Designing a minibinder against an MJ1316 domain

The surface this binder covers is rich in arginine, spread across loops, strands and short stretches of helix, with tyrosines and prolines among the charges. It belongs to an MJ1316 RNA cyclic group end recognition domain-containing protein from unclassified Euryarchaeota. The binder is a 93-residue minibinder that meets it with its second and third helices.

Target sequence: MRGTMRRTAREVLNGLRWGGEDRLPLATLWYRDRARPEGVRVIRGSEITGLERRYFTTVSGRLPYYKIERIECAGEVVFDR

Starting binder: GIEETIRAIEAQIEVVRAEAPASDPFGQRPLEEEKRGFREVRAAYEALLRDGPRLLSPAEYEAALAFIKRAFEVILADLKGLLESIREWKAEQ

Predicted complex (target, then binder):
Amino acid sequence: MRGTMRRTAREVLNGLRWGGEDRLPLATLWYRDRARPEGVRVIRGSEITGLERRYFTTVSGRLPYYKIERIECAGEVVFDR
Amino acid sequence: GIEETIRAIEAQIEVVRAEAPASDPFGQRPLEEEKRGFREVRAAYEALLRDGPRLLSPAEYEAALAFIKRAFEVILADLKGLLESIREWKAEQ
């Protein structure tokens, strides 16, 4: 049963970072942001400095995983809601 | 429209509150941050309805309404994501 559940955003990001060669720098994240007219902003995987239990970090701060709308890696969608 | 989204946000806040752990790790803080954002956008919406027709051109008024509508939609999506995150963490325990 659990093996058929889609991976969480945290699991996807950790898989990209640690699951072989580091592919996180190839990722693009669409992150919900109500201050943007589009409602999202782009975060590049190369901007991510840490992956914590409930937050990931960039130079600008700690961001909760639950606001990630979509992750692409090398042009392929690897997470969406 | 906008009013329907506001009601959906109010309902979703109650769903999240009911499922959120009392302890702080998943806690009330992310929900309180979302509730604060909702109050801010709602206050901006009310001010726009009250003063916008007088202070803004029709194009500016419509652009402001569109921005407000999108901001409410983002809040609703954030609350749904927060609920999913809470449930995922609970399942891991």

Nothing here is measured: every structure and binding outcome is a computed prediction. Each mutant carries one swap in the binder and is compared with the current lead, the best design up to that point.

1. Problem: Glu34, on the binder's second helix, hydrogen-bonds to the target's Tyr66 and forms a salt bridge with its Lys67. How does Glu34→Val affect binding? Solution: Predicted binding is greatly impaired, and the starting design remains the lead. Valine only grazes Tyr66. Short and nonpolar, it can make neither of the glutamate's polar interactions, which probably explains the drop.

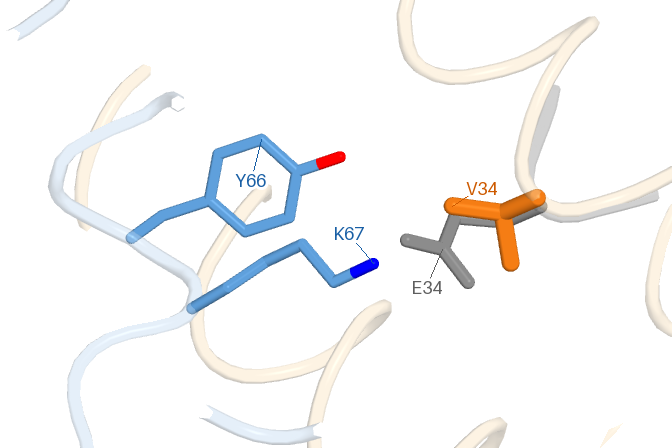
Glu34→Val beside the target's Tyr66 and Lys67, with the old side chain in gray, the new one in orange and target residues in blue. Throughout, dashed lines are the polar contacts of just the one model drawn; a bond that most other predictions lack is treated as absent in the text.

2. Problem: Ile75, on the third helix, rests against the target's Arg34. Does the Ile75→Tyr mutant hold the target more tightly? Solution: Seemingly not; its predicted grip loosens sharply, and the swap is dropped. Tyrosine still lies against Arg34 and adds a hydrogen bond to it, but the binder's Glu40 loses its salt bridge with that arginine. The large ring may disturb how Arg34 settles against the binder.

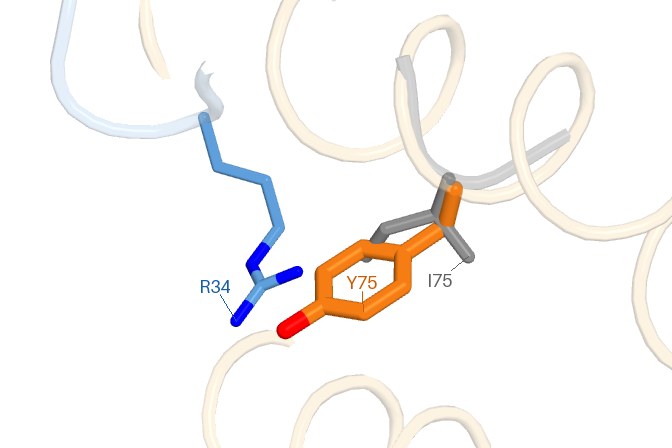
Ile75→Tyr with the target's Arg34.

3. Problem: Gly81, on the third helix, makes only glancing contact with the target's Arg32 and Tyr66. Would ordering Gly81→Ser give me a better binder? Solution: Yes, a better binder is predicted, and it becomes the current lead. Serine hydrogen-bonds to Arg32 and nestles against the target's Tyr66 and Arg81, although the binder's Glu92 loses a salt bridge with the target's Arg10. A small polar side chain appears to fill space that glycine leaves empty, and serine is also generally more comfortable in a helix.

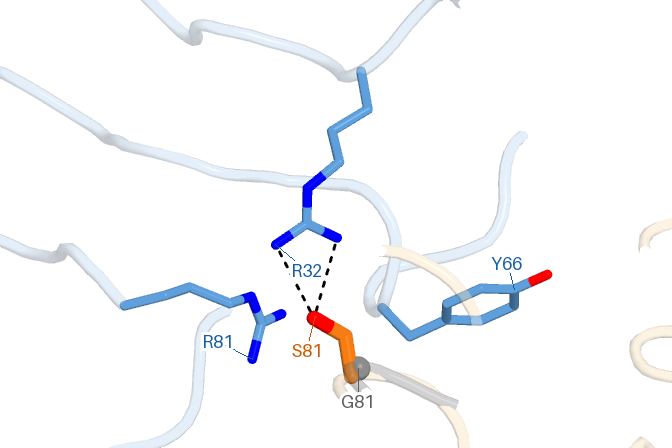
Gly81→Ser among the target's Arg32, Tyr66 and Arg81.

4. Problem: Next door, the binder's Leu82 leans on the target's Tyr66. What does Leu82→Met do to complex formation? Solution: Complex formation is predicted to be disfavored, so leucine stays. Methionine still meets Tyr66, but the binder's Asp78 no longer sits snugly against the target's Arg32. Branched leucine may fit this spot better than a longer, more flexible chain.

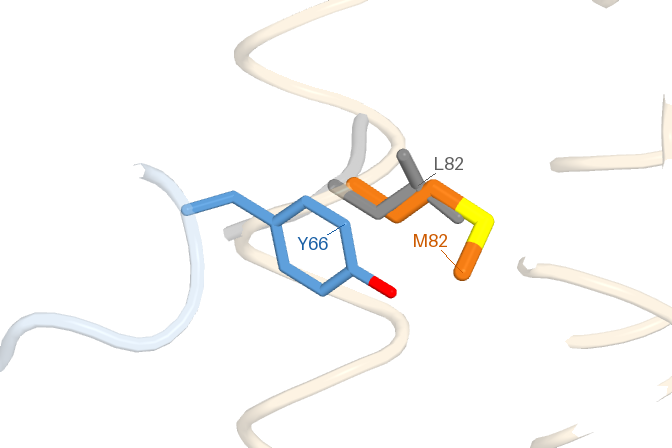
Leu82→Met against the target's Tyr66.

5. Problem: Glu88, toward the end of the third helix, only brushes the target's Thr8. Does Glu88→Asp leave binding intact? Solution: Yes, predicted binding is essentially untouched, and the lead is unchanged. Aspartate brushes Thr8 just as lightly, while elsewhere the binder's Asp78 gains contact with the target's Tyr66. Shortening an acid probably matters little when it is so loosely engaged.

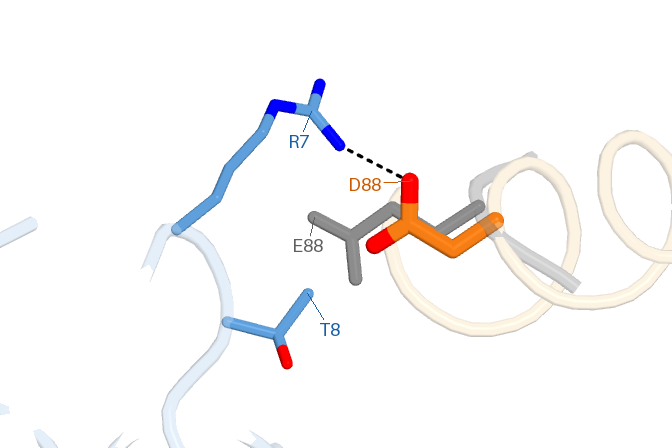
Glu88→Asp near the target's Arg7 and Thr8.

6. Problem: Asp78, in the third helix, lies against the target's Arg32 and Lys67 and forms salt bridges with both. What is the binding outcome of Asp78→Trp? Solution: Predicted binding is severely impaired, and aspartate stays. The mutant cannot be placed reliably on the target, so its contacts are uncertain. Replacing a small acid between two positive charges with a bulky neutral ring plausibly costs both charge pairing and fit.

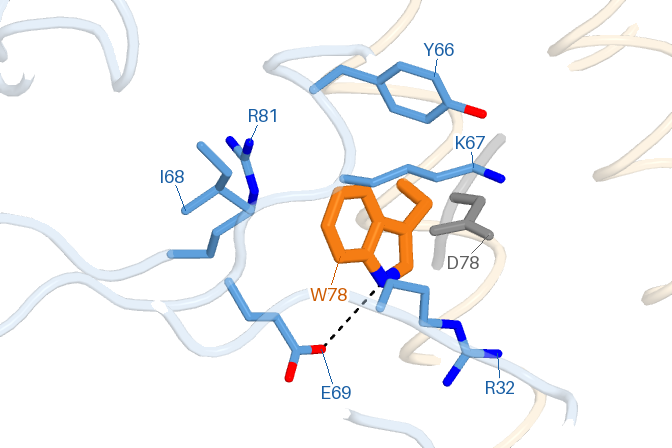
Asp78→Trp with nearby target residues, including Arg32, Tyr66, Lys67 and Arg81.

7. Problem: Asp78→Glu keeps the charge that pairs with the target's Arg32 and Lys67 but adds one carbon. Does this mutant hold on more tightly? Solution: Seemingly not; its modelled grip loosens, and it is set aside. Glutamate touches both residues but keeps only the Lys67 salt bridge, and the binder's Val74 loses contact with Arg32. Charge alone seems insufficient: aspartate's length probably lets it serve both partners at once.

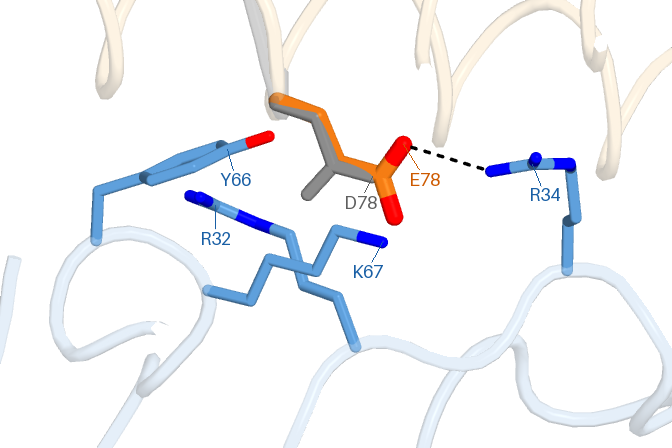
Asp78→Glu with the target's Arg32, Arg34, Tyr66 and Lys67.

8. Problem: Trp89, late in the third helix, lies against the target's Arg54. Would Trp89→Tyr be a better binder to order? Solution: No, an equivalent binder is predicted, so the lead keeps tryptophan. Tyrosine makes the same contact with Arg54. Aromatic faces generally pair well with arginine, and the smaller ring appears sufficient.

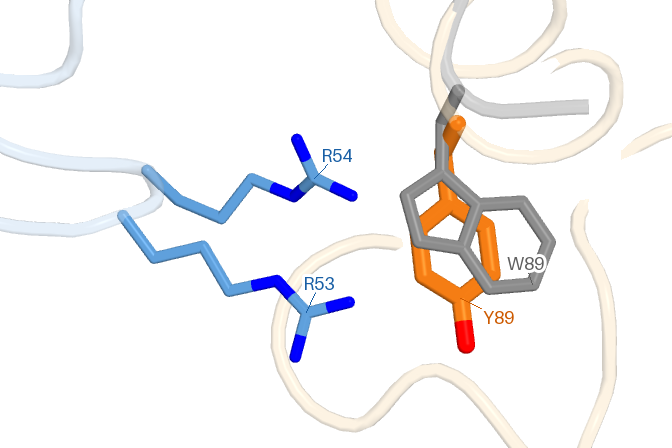
Trp89→Tyr beside the target's Arg53 and Arg54.

9. Problem: Leu82→Arg puts a positive charge where the binder's leucine meets the target's Tyr66. How does complex formation respond? Solution: It is predicted to be strongly disfavored, and the swap is discarded. No dependable binding arrangement emerges. Arginine is long and flexible, like methionine, and also brings its charge close to the target's Lys67, which may explain the larger penalty.

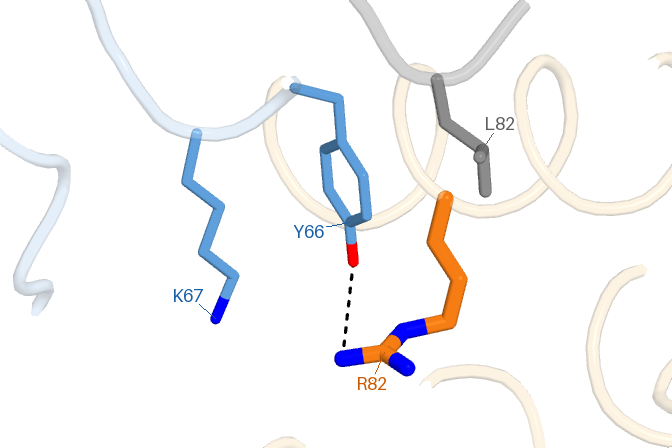
Leu82→Arg near the target's Tyr66 and Lys67.

10. Problem: Pro30, on the second helix, touches the target's Tyr66. Does Pro30→His leave binding intact? Solution: Yes, and it greatly improves predicted binding, so the current lead now carries both His30 and Ser81. Histidine keeps the Tyr66 contact, reaches the target's Pro64 and hydrogen-bonds to its Tyr55. The binder's Phe26 also gains contact with Pro64 and Tyr66, and the backbone of its Ala77 hydrogen-bonds to the target's Arg32, though Asp78 loses some packing there. A ring that can both pack and hydrogen-bond seems well matched to this patch, and removing proline may help the helix settle.

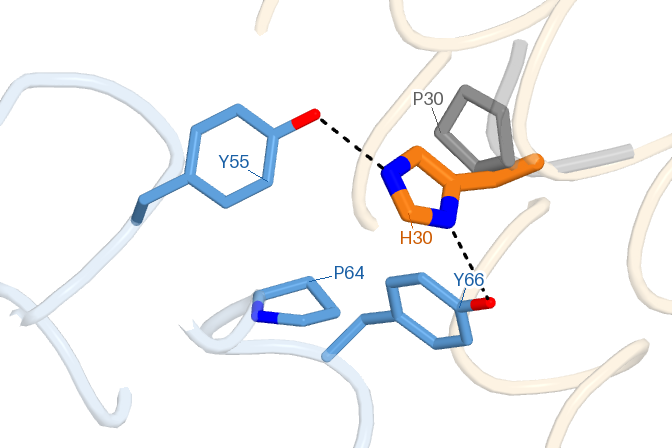
Pro30→His with the target's Tyr55, Pro64 and Tyr66.

11. Problem: Glu40, on the second helix, forms a salt bridge with the target's Arg34. How does Glu40→Asn affect binding? Solution: Predicted binding is about unchanged, and the lead stands. Asparagine makes no lasting contact with the target, so the salt bridge appears to contribute little. That also suggests its loss is not the main reason Ile75→Tyr fares poorly.

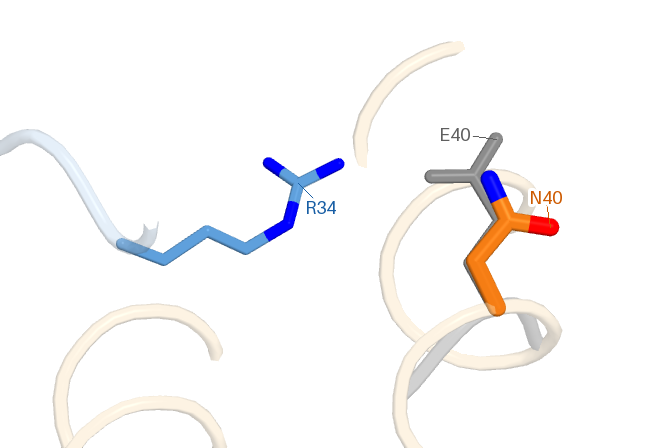
Glu40→Asn near the target's Arg34.

12. Problem: In the current lead, Ser85 on the third helix hydrogen-bonds to the target's Arg54. Does Ser85→Glu tighten the hold? Solution: Seemingly not; the predicted grip stays similar, and serine is kept. Glutamate lies along Arg54 and forms a salt bridge with it, while the binder's His30 adds packing against the target's Tyr55. These contacts bring no clear gain, perhaps because the charge pair does little more than replace the hydrogen bond.

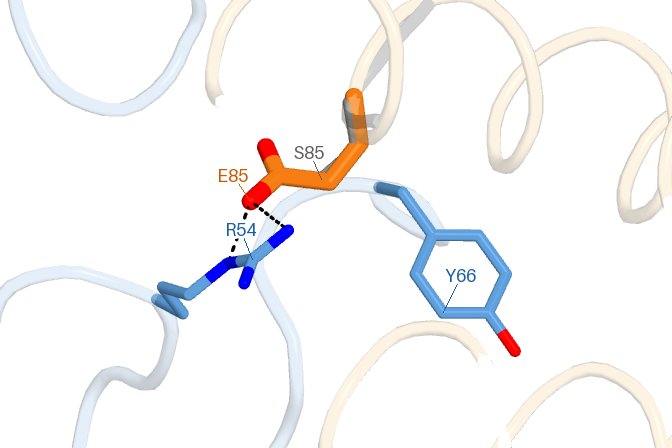
Ser85→Glu with the target's Arg54 and Tyr66.

13. Problem: The binder's Ser81 now hydrogen-bonds to the target's Arg32 and Arg81 and sits against the target's Tyr66 and Arg81. Would ordering Ser81→Leu give me a better binder? Solution: No, a much worse binder is predicted, so serine stays. Leucine retains only packing against the target's Arg81. The binder's Val74 loses contact with the target's Arg32 and Gly39, and Ala77 loses its backbone hydrogen bond. New contacts from the binder's His30, Glu34 and Arg70 do not compensate. Leucine is probably too large and greasy for this polar niche.

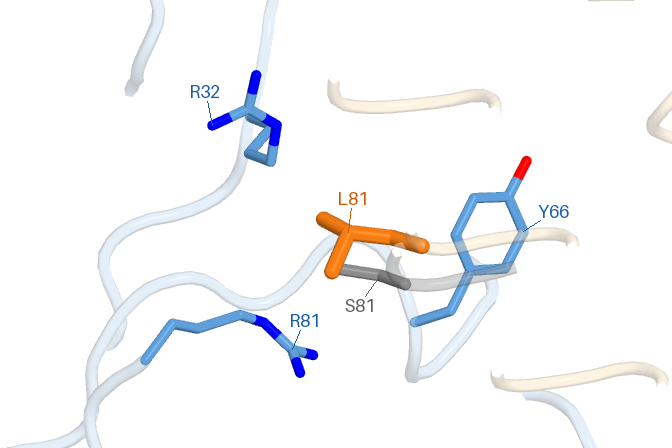
Ser81→Leu among the target's Arg32, Tyr66 and Arg81.

14. Problem: Glu40→Arg reverses the charge of the binder residue paired with the target's Arg34. What happens to complex formation? Solution: It is predicted to be essentially unaffected, and the lead keeps glutamate. The new arginine sits close to Arg34 despite their like charges. With acidic, neutral and basic residues all faring similarly, this position is probably peripheral.

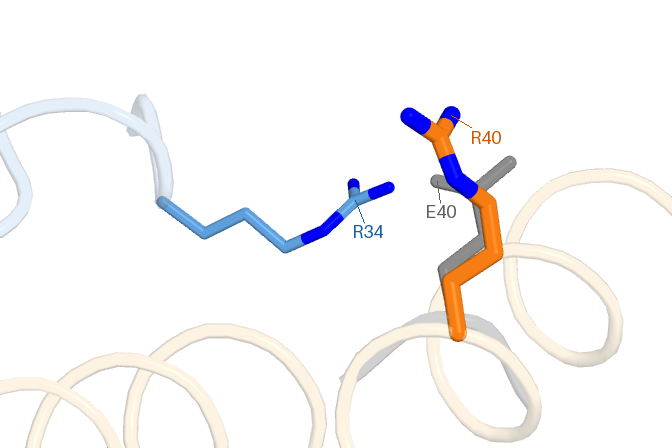
Glu40→Arg near the target's Arg34.

15. Problem: In the current lead, Asp78 forms salt bridges with the target's Arg32 and Lys67 and rests against its Tyr66 and Lys67. Does Asp78→Tyr leave binding intact? Solution: No, it impairs predicted binding and is not carried forward. Tyrosine hydrogen-bonds to the target backbone at Arg32 and Arg34, and touches both residues and Lys67. The binder's Glu34 regains a salt bridge with Lys67, but Val74 loses contact with Arg32. As with tryptophan and glutamate, a larger residue seems unable to replace aspartate's double charge pairing.

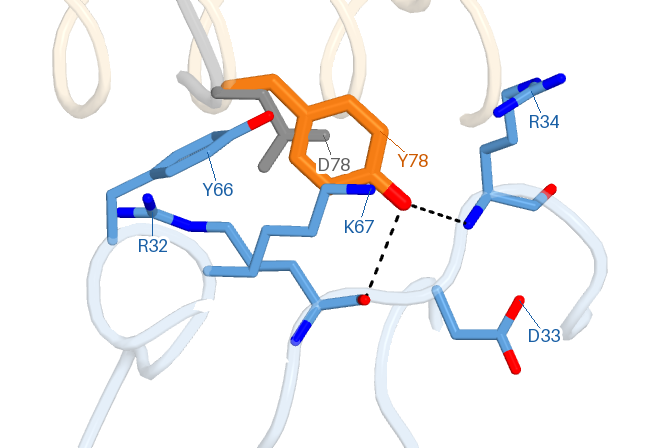
Asp78→Tyr with the target's Arg32, Asp33, Arg34, Tyr66 and Lys67.

16. Problem: Trp89→Phe places a plain hydrocarbon ring where the binder's tryptophan meets the target's Arg54. What is the binding outcome? Solution: Predicted binding is about the same, and tryptophan stays. Phenylalanine also rests on Arg54. All three aromatics behave alike, suggesting that neither ring size nor a polar group matters much here.

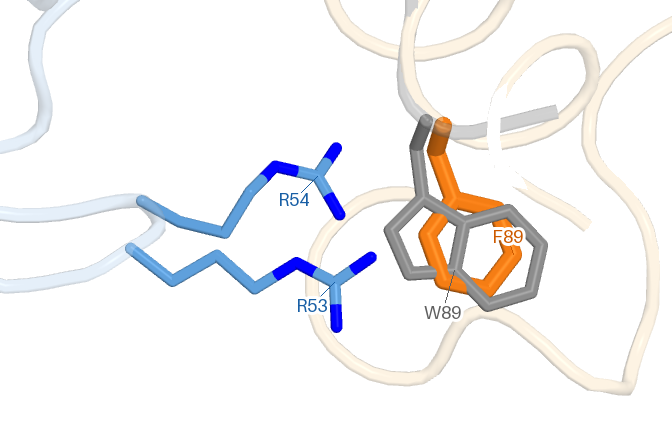
Trp89→Phe beside the target's Arg53 and Arg54.

The best design overall carries two swaps, Gly81→Ser and Pro30→His. It is predicted to bind far better than the starting design, and its interface is modelled with confidence.

Final binder: GIEETIRAIEAQIEVVRAEAPASDPFGQRHLEEEKRGFREVRAAYEALLRDGPRLLSPAEYEAALAFIKRAFEVILADLKSLLESIREWKAEQ

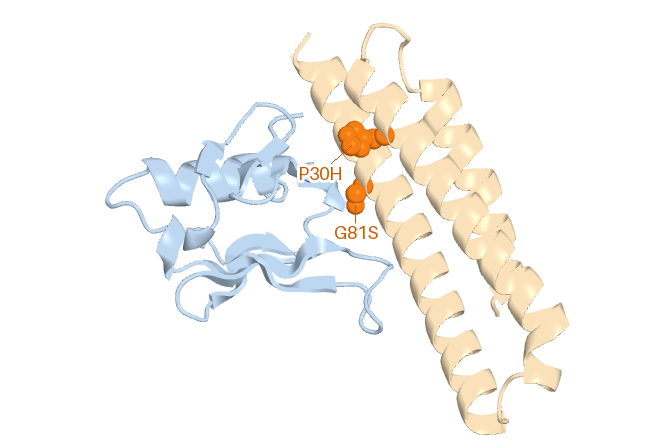
The final complex, with the target in pale blue, the binder in pale orange and the side chains at Pro30→His and Gly81→Ser as orange spheres.

So what does this target want from a binder? The predictions favor a close fit around its Tyr66, Lys67 and Arg32. On the binder's second helix, that means histidine at position 30 to engage the target's Tyr55, Pro64 and Tyr66, and glutamate at 34 to hydrogen-bond to Tyr66. On the third helix, they favor a short acid, aspartate, at 78 between Arg32 and Lys67, a small polar serine at 81, and compact hydrophobic residues, isoleucine at 75 and leucine at 82. The binder's Phe26, Phe67, Val74 and Ala77 add contacts in the model, though none is varied here.

Other binder positions look more forgiving: 40 accepts either charge or none, 85 takes serine or glutamate, 88 takes either acid, and 89 takes any of the three aromatics tried. The predictions argue against extra bulk at 75, 78 and 81, a long or positive side chain at 82, and a short nonpolar one at 34. Even on a surface this rich in arginine, an added salt bridge or hydrogen bond does not guarantee better predicted binding; the side chain also has to fit its site.